The target was the molybdopterin synthase catalytic subunit from Verrucomicrobiota.

Target sequence: METEIIFTDGPIVPPPQTRALRETGAVVEFHGVVRATEGDAQLAGLFYETYEPMARREFGRILAELDARHSPQAVRIVHRLGFVAVGEASLYVRVEAKHRGAALAFCGALIDRMKQDVPIWKIARRSPAAD

Starting binder sequence: DNEGEVEVFEDITAEEVKEILEEKGLEEAVEIIDELEDDYDDLTFLIYIEGDNRIVIGVKDKNGVFVAHILIEIETDDDGNESYDIRVLRKDK

Predicted structure:
């Protein structure tokens, strides 16, 4: 499985496709978008931080486990850091696999596992008062 | 970084983590470890120490599942006074 993990301070730009898709029957793309509400709070956005050495270690563990189970061909993960406004994506995941079952299962499991095991802190930024 | 100011300790005990934190004068963080031990048996820890500025702790239950991450940032002002910012991300809910 080919793997790319990117942390970026700016708007997410999906990585260009570099693989020849001769035996790829499914591509799954997921965008994690910041919502206007969280609990009872109205938000302007979320501020994201991580500690990259630990985050990359935990991504590596998760990806190795999920590769053994689902055997996708490639995964690309982009997580935005810093302030992400409502309506903008904080997370992009692309999974390429031979069949749709592997691509969908891998993508869903990856997102669940990263939210559990990867140290990404988010801090709510409330909407400022209009004056 | 140069580098190489990151120290990593894996699969260490609560006693070992608390000893590291005590040696660095981080008593508030030791209390957080004690509180987590009230909720869980047989915790193990992953700790990253980045120079004098940052400590990151992953807290695992007996099944190896992360139940918390702790970020400790140490800031020194222009007068040499240290302050700590500790953020805990609970994963068990």
């Amino acid at each position: 499985m080919e793997t790319e993990i990117i942390f970026t301070d700016g708007p997410i730009v999906p990585p260009p496709q570099t693989r020849a898709l001769r035996e790829t029957g499914a591509v799954v793309e997921f965008h994690g978008v910041v919502r206007a509400t969280e609990g009872d709070a109205q938000l302007a956005g979320l501020f994201y931080e991580t500690y990259e050495p630990m985050a990359r270690r935990e991504f590596g563990r998760i990806l190795a486990e999920l590769d053994a189970r689902h055997s996708p061909q490639a995964v690309r993960i982009v997580h935005r850091l810093g302030f992400v406004a409502v309506g903008e994506a904080s997370l992009y995941v692309r999974v390429e696999a031979k069949h749709r079952g592997a691509a969908l299962a891998f993508c869903g499991a990856l997102i669940d596992r990263m939210k559990q095991d990867v140290p990404i802190w988010k801090i709510a930024r409330r909407s400022p008062a209009a004056d | 970084d140069n580098e190489g100011e990151v120290e990593v300790f894996e699969d260490i005990t609560a006693e070992e983590v608390k000893e590291i934190l005590e040696e660095k004068g981080l008593e508030e963080a030791v209390e957080i470890i004690d509180e987590l031990e009230d909720d869980y048996d047989d915790l193990t820890f992953l700790i990253y120490i980045e120079g004098d500025n940052r400590i990151v702790i992953g807290v695992k239950d007996k099944n190896g599942v992360f139940v918390a991450h702790i970020l400790i940032e140490i800031e020194t002002d222009d007068d040499g006074n240290e302050s700590y910012d500790i953020r805990v991300l609970r994963k068990d809910k």

Nobody measured binding here; every structure and outcome was a computed prediction.

We began with Y to F at position 48, on the binder's second strand, where the tyrosine lay against the target's Y51, P53, M54 and R57. Benchmarked against the starting design, the variant ranked higher for predicted binding and became the parent, the design on which further mutations were made. F48 kept Y51, P53 and M54, while the binder's L46 picked up R57. This largely nonpolar patch probably suited a ring with no hydroxyl to bury.

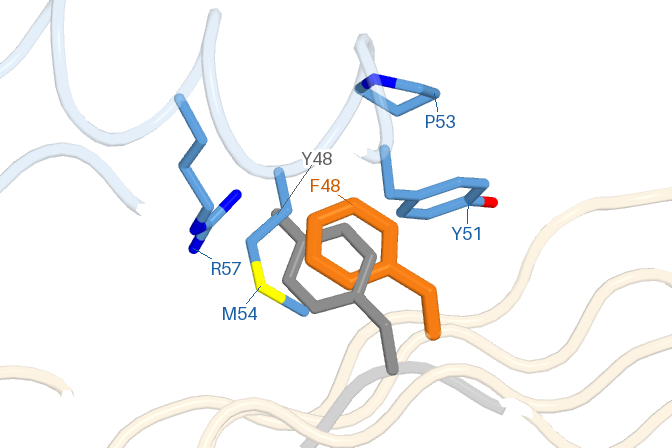
Y to F at position 48, with the old side chain in gray, the new one in orange, and target Y51, P53, M54 and R57 in blue. These views use one predicted model apiece and draw its polar contacts as dashes; the text follows the consensus of the predictions, so the two can differ.

Next came E to L at position 50, on the same strand, where the glutamate rested on the target's Y51 and hydrogen-bonded to it. Predicted binding was sharply diminished, and the parent stayed. The variant had no reliable placement on the target. Leucine cannot make that side-chain hydrogen bond, which may have been part of the trouble.

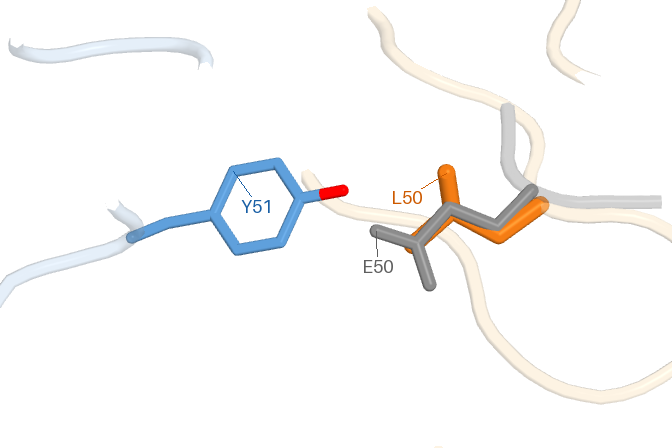
E to L at position 50, beside target Y51.

Step three paired L to R at position 46 with R to N at position 87. L46 had touched the target's M54 and R57, and R87, on the fifth strand, had formed a salt bridge with its E49. Together, the mutations appeared to strongly disfavor predicted binding and were dropped. No dependable complex emerged. Placing a positive charge near R57 and removing the salt bridge were both plausible causes.

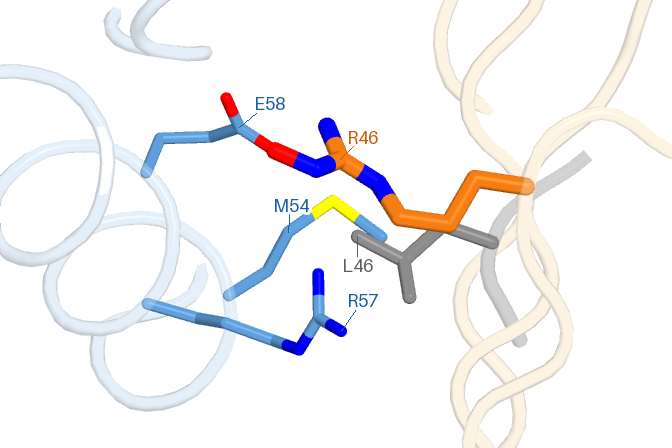
L to R at position 46, near target M54, R57 and E58.

Step four combined E to V at position 50, the partner of target Y51, with I to K at position 57, a third-strand residue that only grazed target M54. The predicted strength of binding shrank greatly, so the parent stood. The binding arrangement was again uncertain. Valine gave up the hydrogen bond, but a lysine replacing a hydrophobic strand residue could also have unsettled the binder's fold.

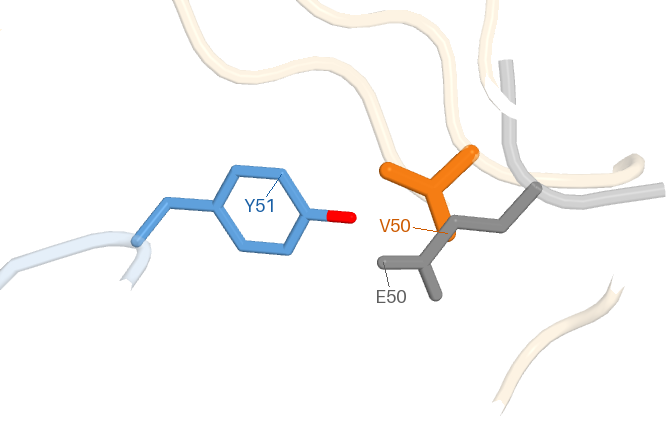
E to V at position 50, beside target Y51.

We then came to V to I at position 67, on the fourth strand, where valine just brushed the target's W121. Predicted binding seemed level with the parent's, and the mutation was not kept. Isoleucine made equally faint contact, so its extra carbon apparently added little. A salt bridge from binder K60 to target E58 disappeared without evident cost.

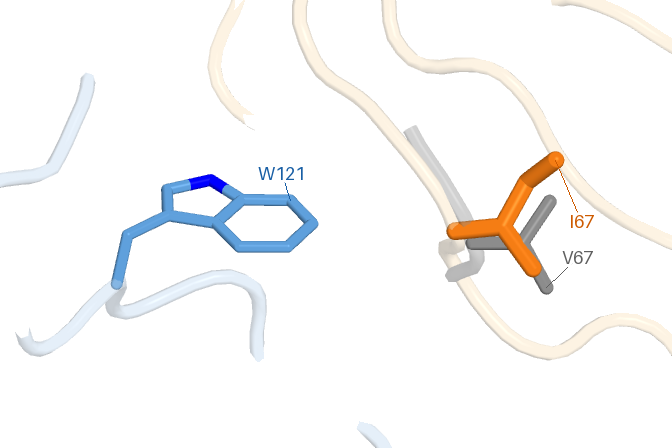
V to I at position 67, near target W121.

Step six joined F to H at position 48 with R to A at position 87. The phenylalanine had covered target Y51, P53 and M54, and the arginine had paired with target E49. Against the parent, this variant ranked far lower for predicted binding and was discarded. It found no convincing position on the target. Either a polar ring on the nonpolar patch or the missing salt bridge could have been responsible.

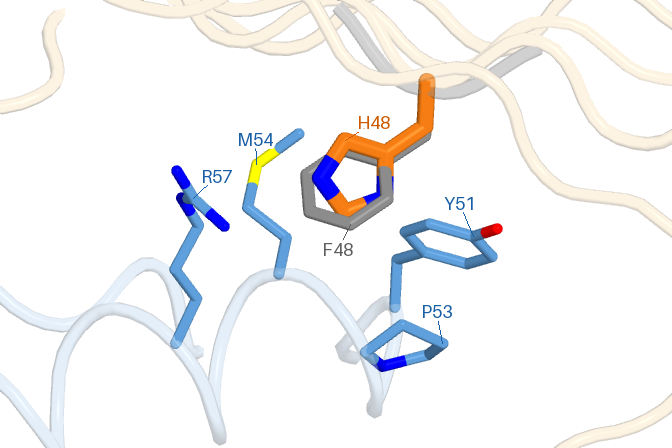
F to H at position 48, laid onto the parent's pose, with target Y51, P53, M54 and R57.

Then we examined G to Y at position 64, in a binder loop with no consistent target contact. Predicted binding was essentially unaffected, and the glycine stayed. The tyrosine made no lasting contact either, presumably because it sat too far away.

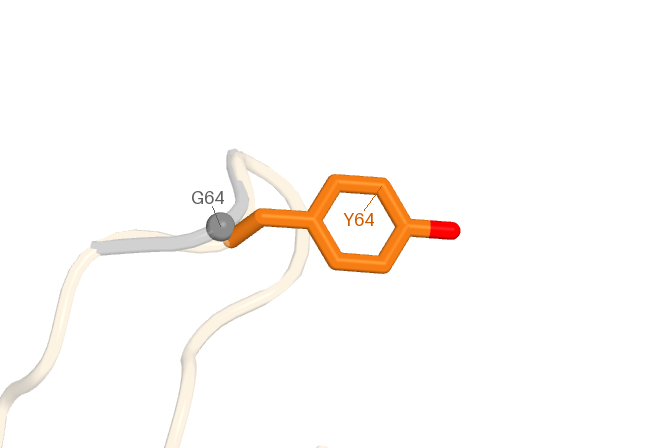
G to Y at position 64, with no target residue close enough to draw.

Step eight was H to Q at position 69, on the fourth strand. The histidine had touched the target's Y51 and W121 and hydrogen-bonded to W121. Taken on its own, the mutation appeared to favor predicted binding, and this variant became the parent. Glutamine kept the packing and hydrogen bond with W121, although its Y51 contact and the bridge from binder K60 to target E58 were absent. Perhaps a flexible amide met W121 more comfortably than a rigid ring.

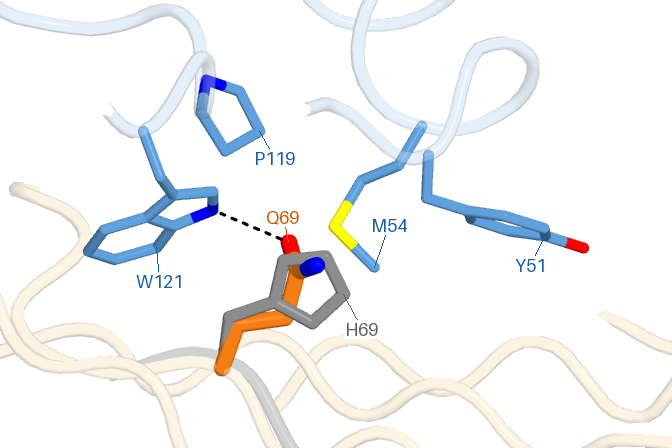
H to Q at position 69, among target Y51, M54, P119 and W121.

Step nine brought L to F at position 89 and K to E at position 91. L89, on the fifth strand, had lain against target E49 and W121, and K91, in the following loop, against W121. The predicted strength of binding persisted at about the same level, and neither mutation was adopted. F89 held the leucine's partners, E91 scarcely reached W121, and binder K60 no longer sat near the like-charged target R61.

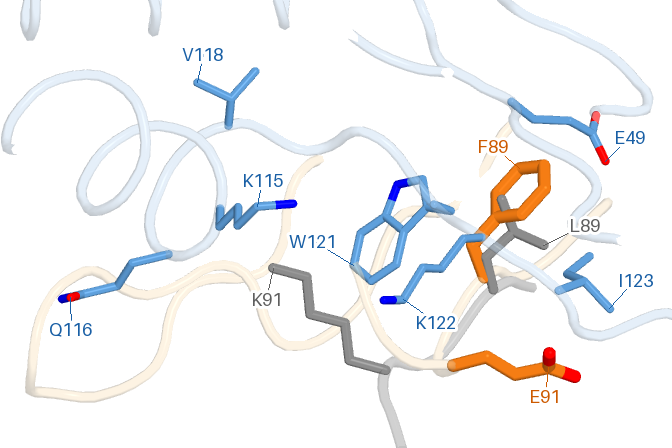
L to F at position 89 and K to E at position 91, with target residues including E49, K115, Q116 and W121.

Step ten isolated L to F at position 89, again replacing the leucine on target E49 and W121. Predicted binding seemed level with the parent's, so leucine remained. The ring touched the same residues, and K60 again left R61. Position 89 apparently accepted either hydrophobic shape, which suggested that the charge reversal at 91 had also mattered little.

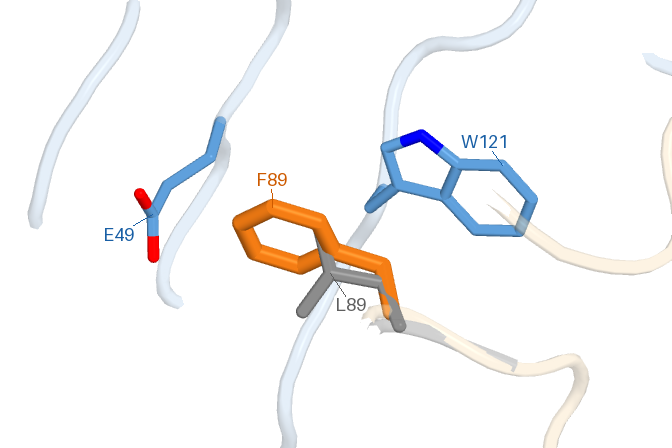
L to F at position 89, against target E49 and W121.

Next was F to I at position 48, where the ring sat on target Y51, P53 and M54. Benchmarked against the parent, the variant ranked lower for predicted binding and was set aside. Isoleucine retained Y51 and M54 but lost P53. Hydrophobicity alone seemed insufficient, since a short, branched side chain could not span the patch as a flat ring did.

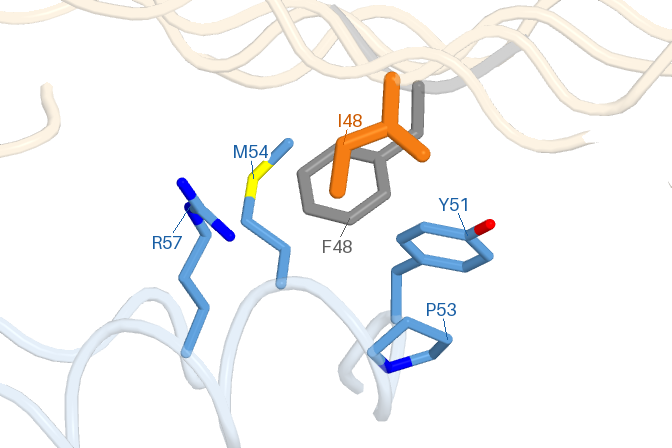
F to I at position 48, with target Y51, P53, M54 and R57.

In step twelve we examined V to F at position 67 with K to L at position 91. The valine had skimmed target W121, and the lysine had rested on it. Predicted binding was diminished, and the parent was retained. Both new side chains made only glancing contact with W121, and binder L46 lost target M54. The added hydrophobic bulk may have shifted the binder, though neither mutation could be singled out.

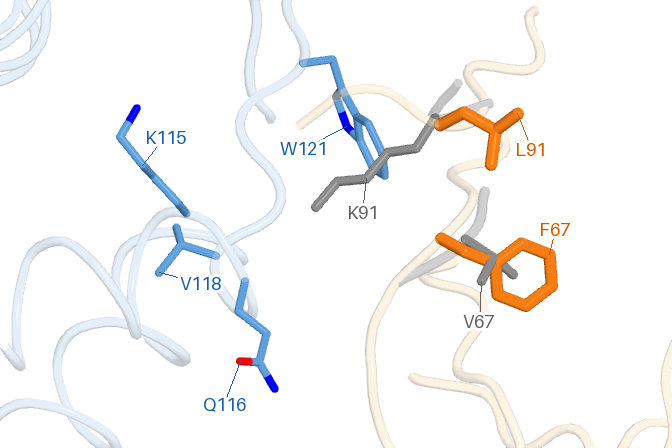
K to L at position 91 and V to F at position 67, near target K115, Q116, V118 and W121.

Step thirteen paired D to S at position 1, at the binder's N-terminus, with V to I at position 6, on its first strand. Neither old residue had regularly touched the target. Together, the mutations appeared to favor predicted binding, and both entered the parent. S1 stayed clear of the target, while I6 reached its P53. Binder K60 also traded its proximity to R61 for a salt bridge with E58. Isoleucine's longer reach offered a plausible explanation, but it was never tested alone.

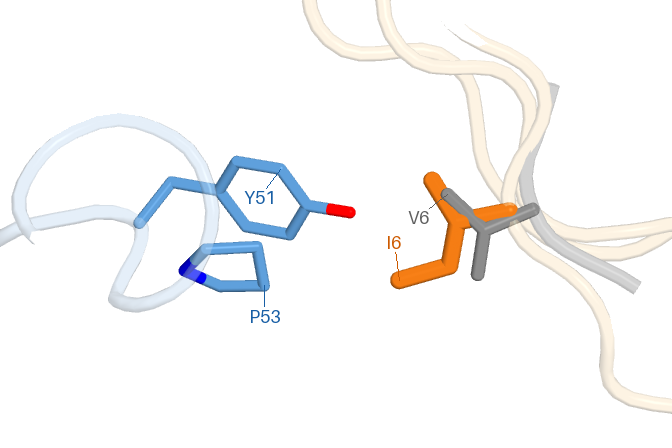
V to I at position 6, near target Y51 and P53.

We then came to Q to H at position 69, where glutamine packed against target W121 and hydrogen-bonded to it. The predicted strength of binding shrank greatly, and glutamine stayed. Histidine kept both interactions and even added target M54 and P119, but binder E10 lost its salt bridge to target R61. The direction agreed with step eight, and the ring may have nudged the binder out of place, though the contacts did not clearly explain so large a drop.

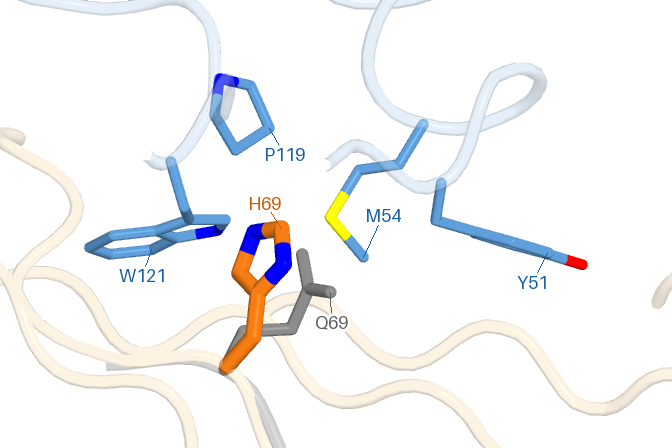
Q to H at position 69, among target Y51, M54, P119 and W121.

Step fifteen revisited F to I at position 48, in a parent whose ring touched target Y51, P53, M54 and R57. Predicted binding seemed lower than the parent's, so phenylalanine was kept. This time isoleucine held P53 but lost R57, and binder I6 slipped off P53. The details differed from step eleven, yet the smaller side chain again seemed to cover less of the patch.

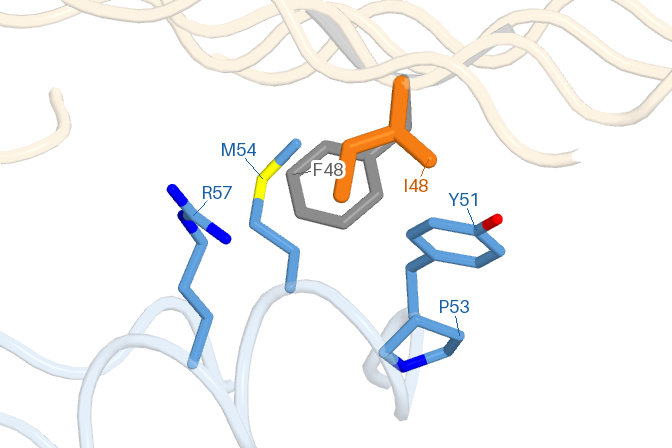
F to I at position 48, with target Y51, P53, M54 and R57.

Next came E to Y at position 50, replacing the glutamate that packed and hydrogen-bonded with target Y51. Against the parent, the variant ranked far lower for predicted binding and was dropped. Tyrosine preserved both interactions, and the binder's R54 and L71 also met Y51. However, binder F48 lost Y51, I6 lost P53, and K60 lost its bridge to E58. The bulky ring probably rearranged the neighboring packing. Alongside leucine and valine, it suggested that glutamate's shape or charge mattered beyond simply offering a hydrogen bond.

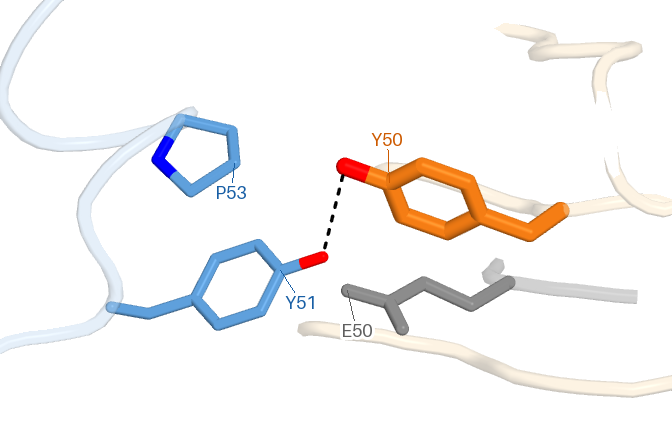
E to Y at position 50, near target Y51 and P53.

Step seventeen examined D to E at position 38, on the binder's second helix, which made no stable target contact there. Predicted binding was essentially unaffected, and the aspartate stayed. Glutamate kept the charge and likewise stayed off the target. The bridge from binder K60 to target E58 vanished, again without apparent penalty.

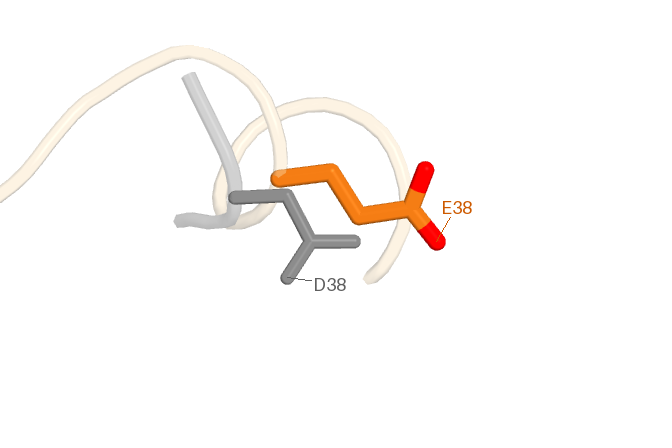
D to E at position 38, with no target residue close enough to draw.

The best design overall was therefore the one from step thirteen, carrying D to S at position 1, V to I at position 6, Y to F at position 48 and H to Q at position 69. Its predicted binding was far better than the starting design's, and its interface was modelled with confidence.

Final binder sequence: SNEGEIEVFEDITAEEVKEILEEKGLEEAVEIIDELEDDYDDLTFLIFIEGDNRIVIGVKDKNGVFVAQILIEIETDDDGNESYDIRVLRKDK

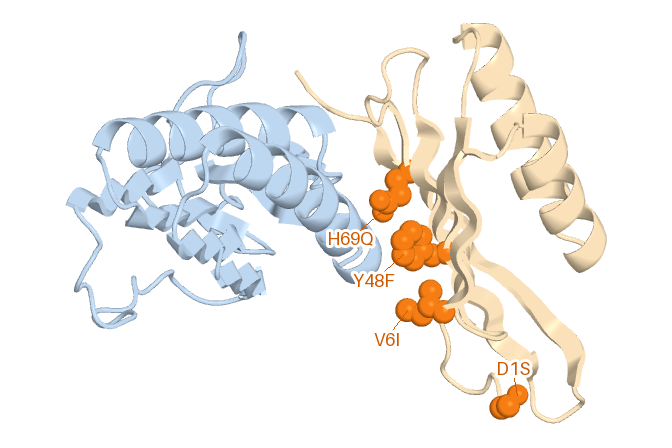
The whole final complex, with the target in pale blue, the binder in pale orange, and side chains that differ from the start as orange spheres.

So what did this target want? The predictions favored hydrophobic cover for its Y51, P53 and M54, centered on phenylalanine at binder position 48 and supported by I6, L46 and V56. They favored glutamate at 50 for target Y51, and glutamine at 69 for target W121, with leucine or phenylalanine at 89. The binder's F66, never varied, lay across target M54, E58, P119 and W121.

Complementary charges accompanied this packing: binder E10 met target R57 and R61, and binder R87 met target E49. Both looked worth keeping, although E10 was never mutated and R87 never alone, whereas the K60 bridge to E58 seemed dispensable. The predictions argued against tyrosine or isoleucine at 48, histidine at 69, and hydrophobic or aromatic replacements at 50, and they showed no gain from the changes at 38 and 64, away from the target.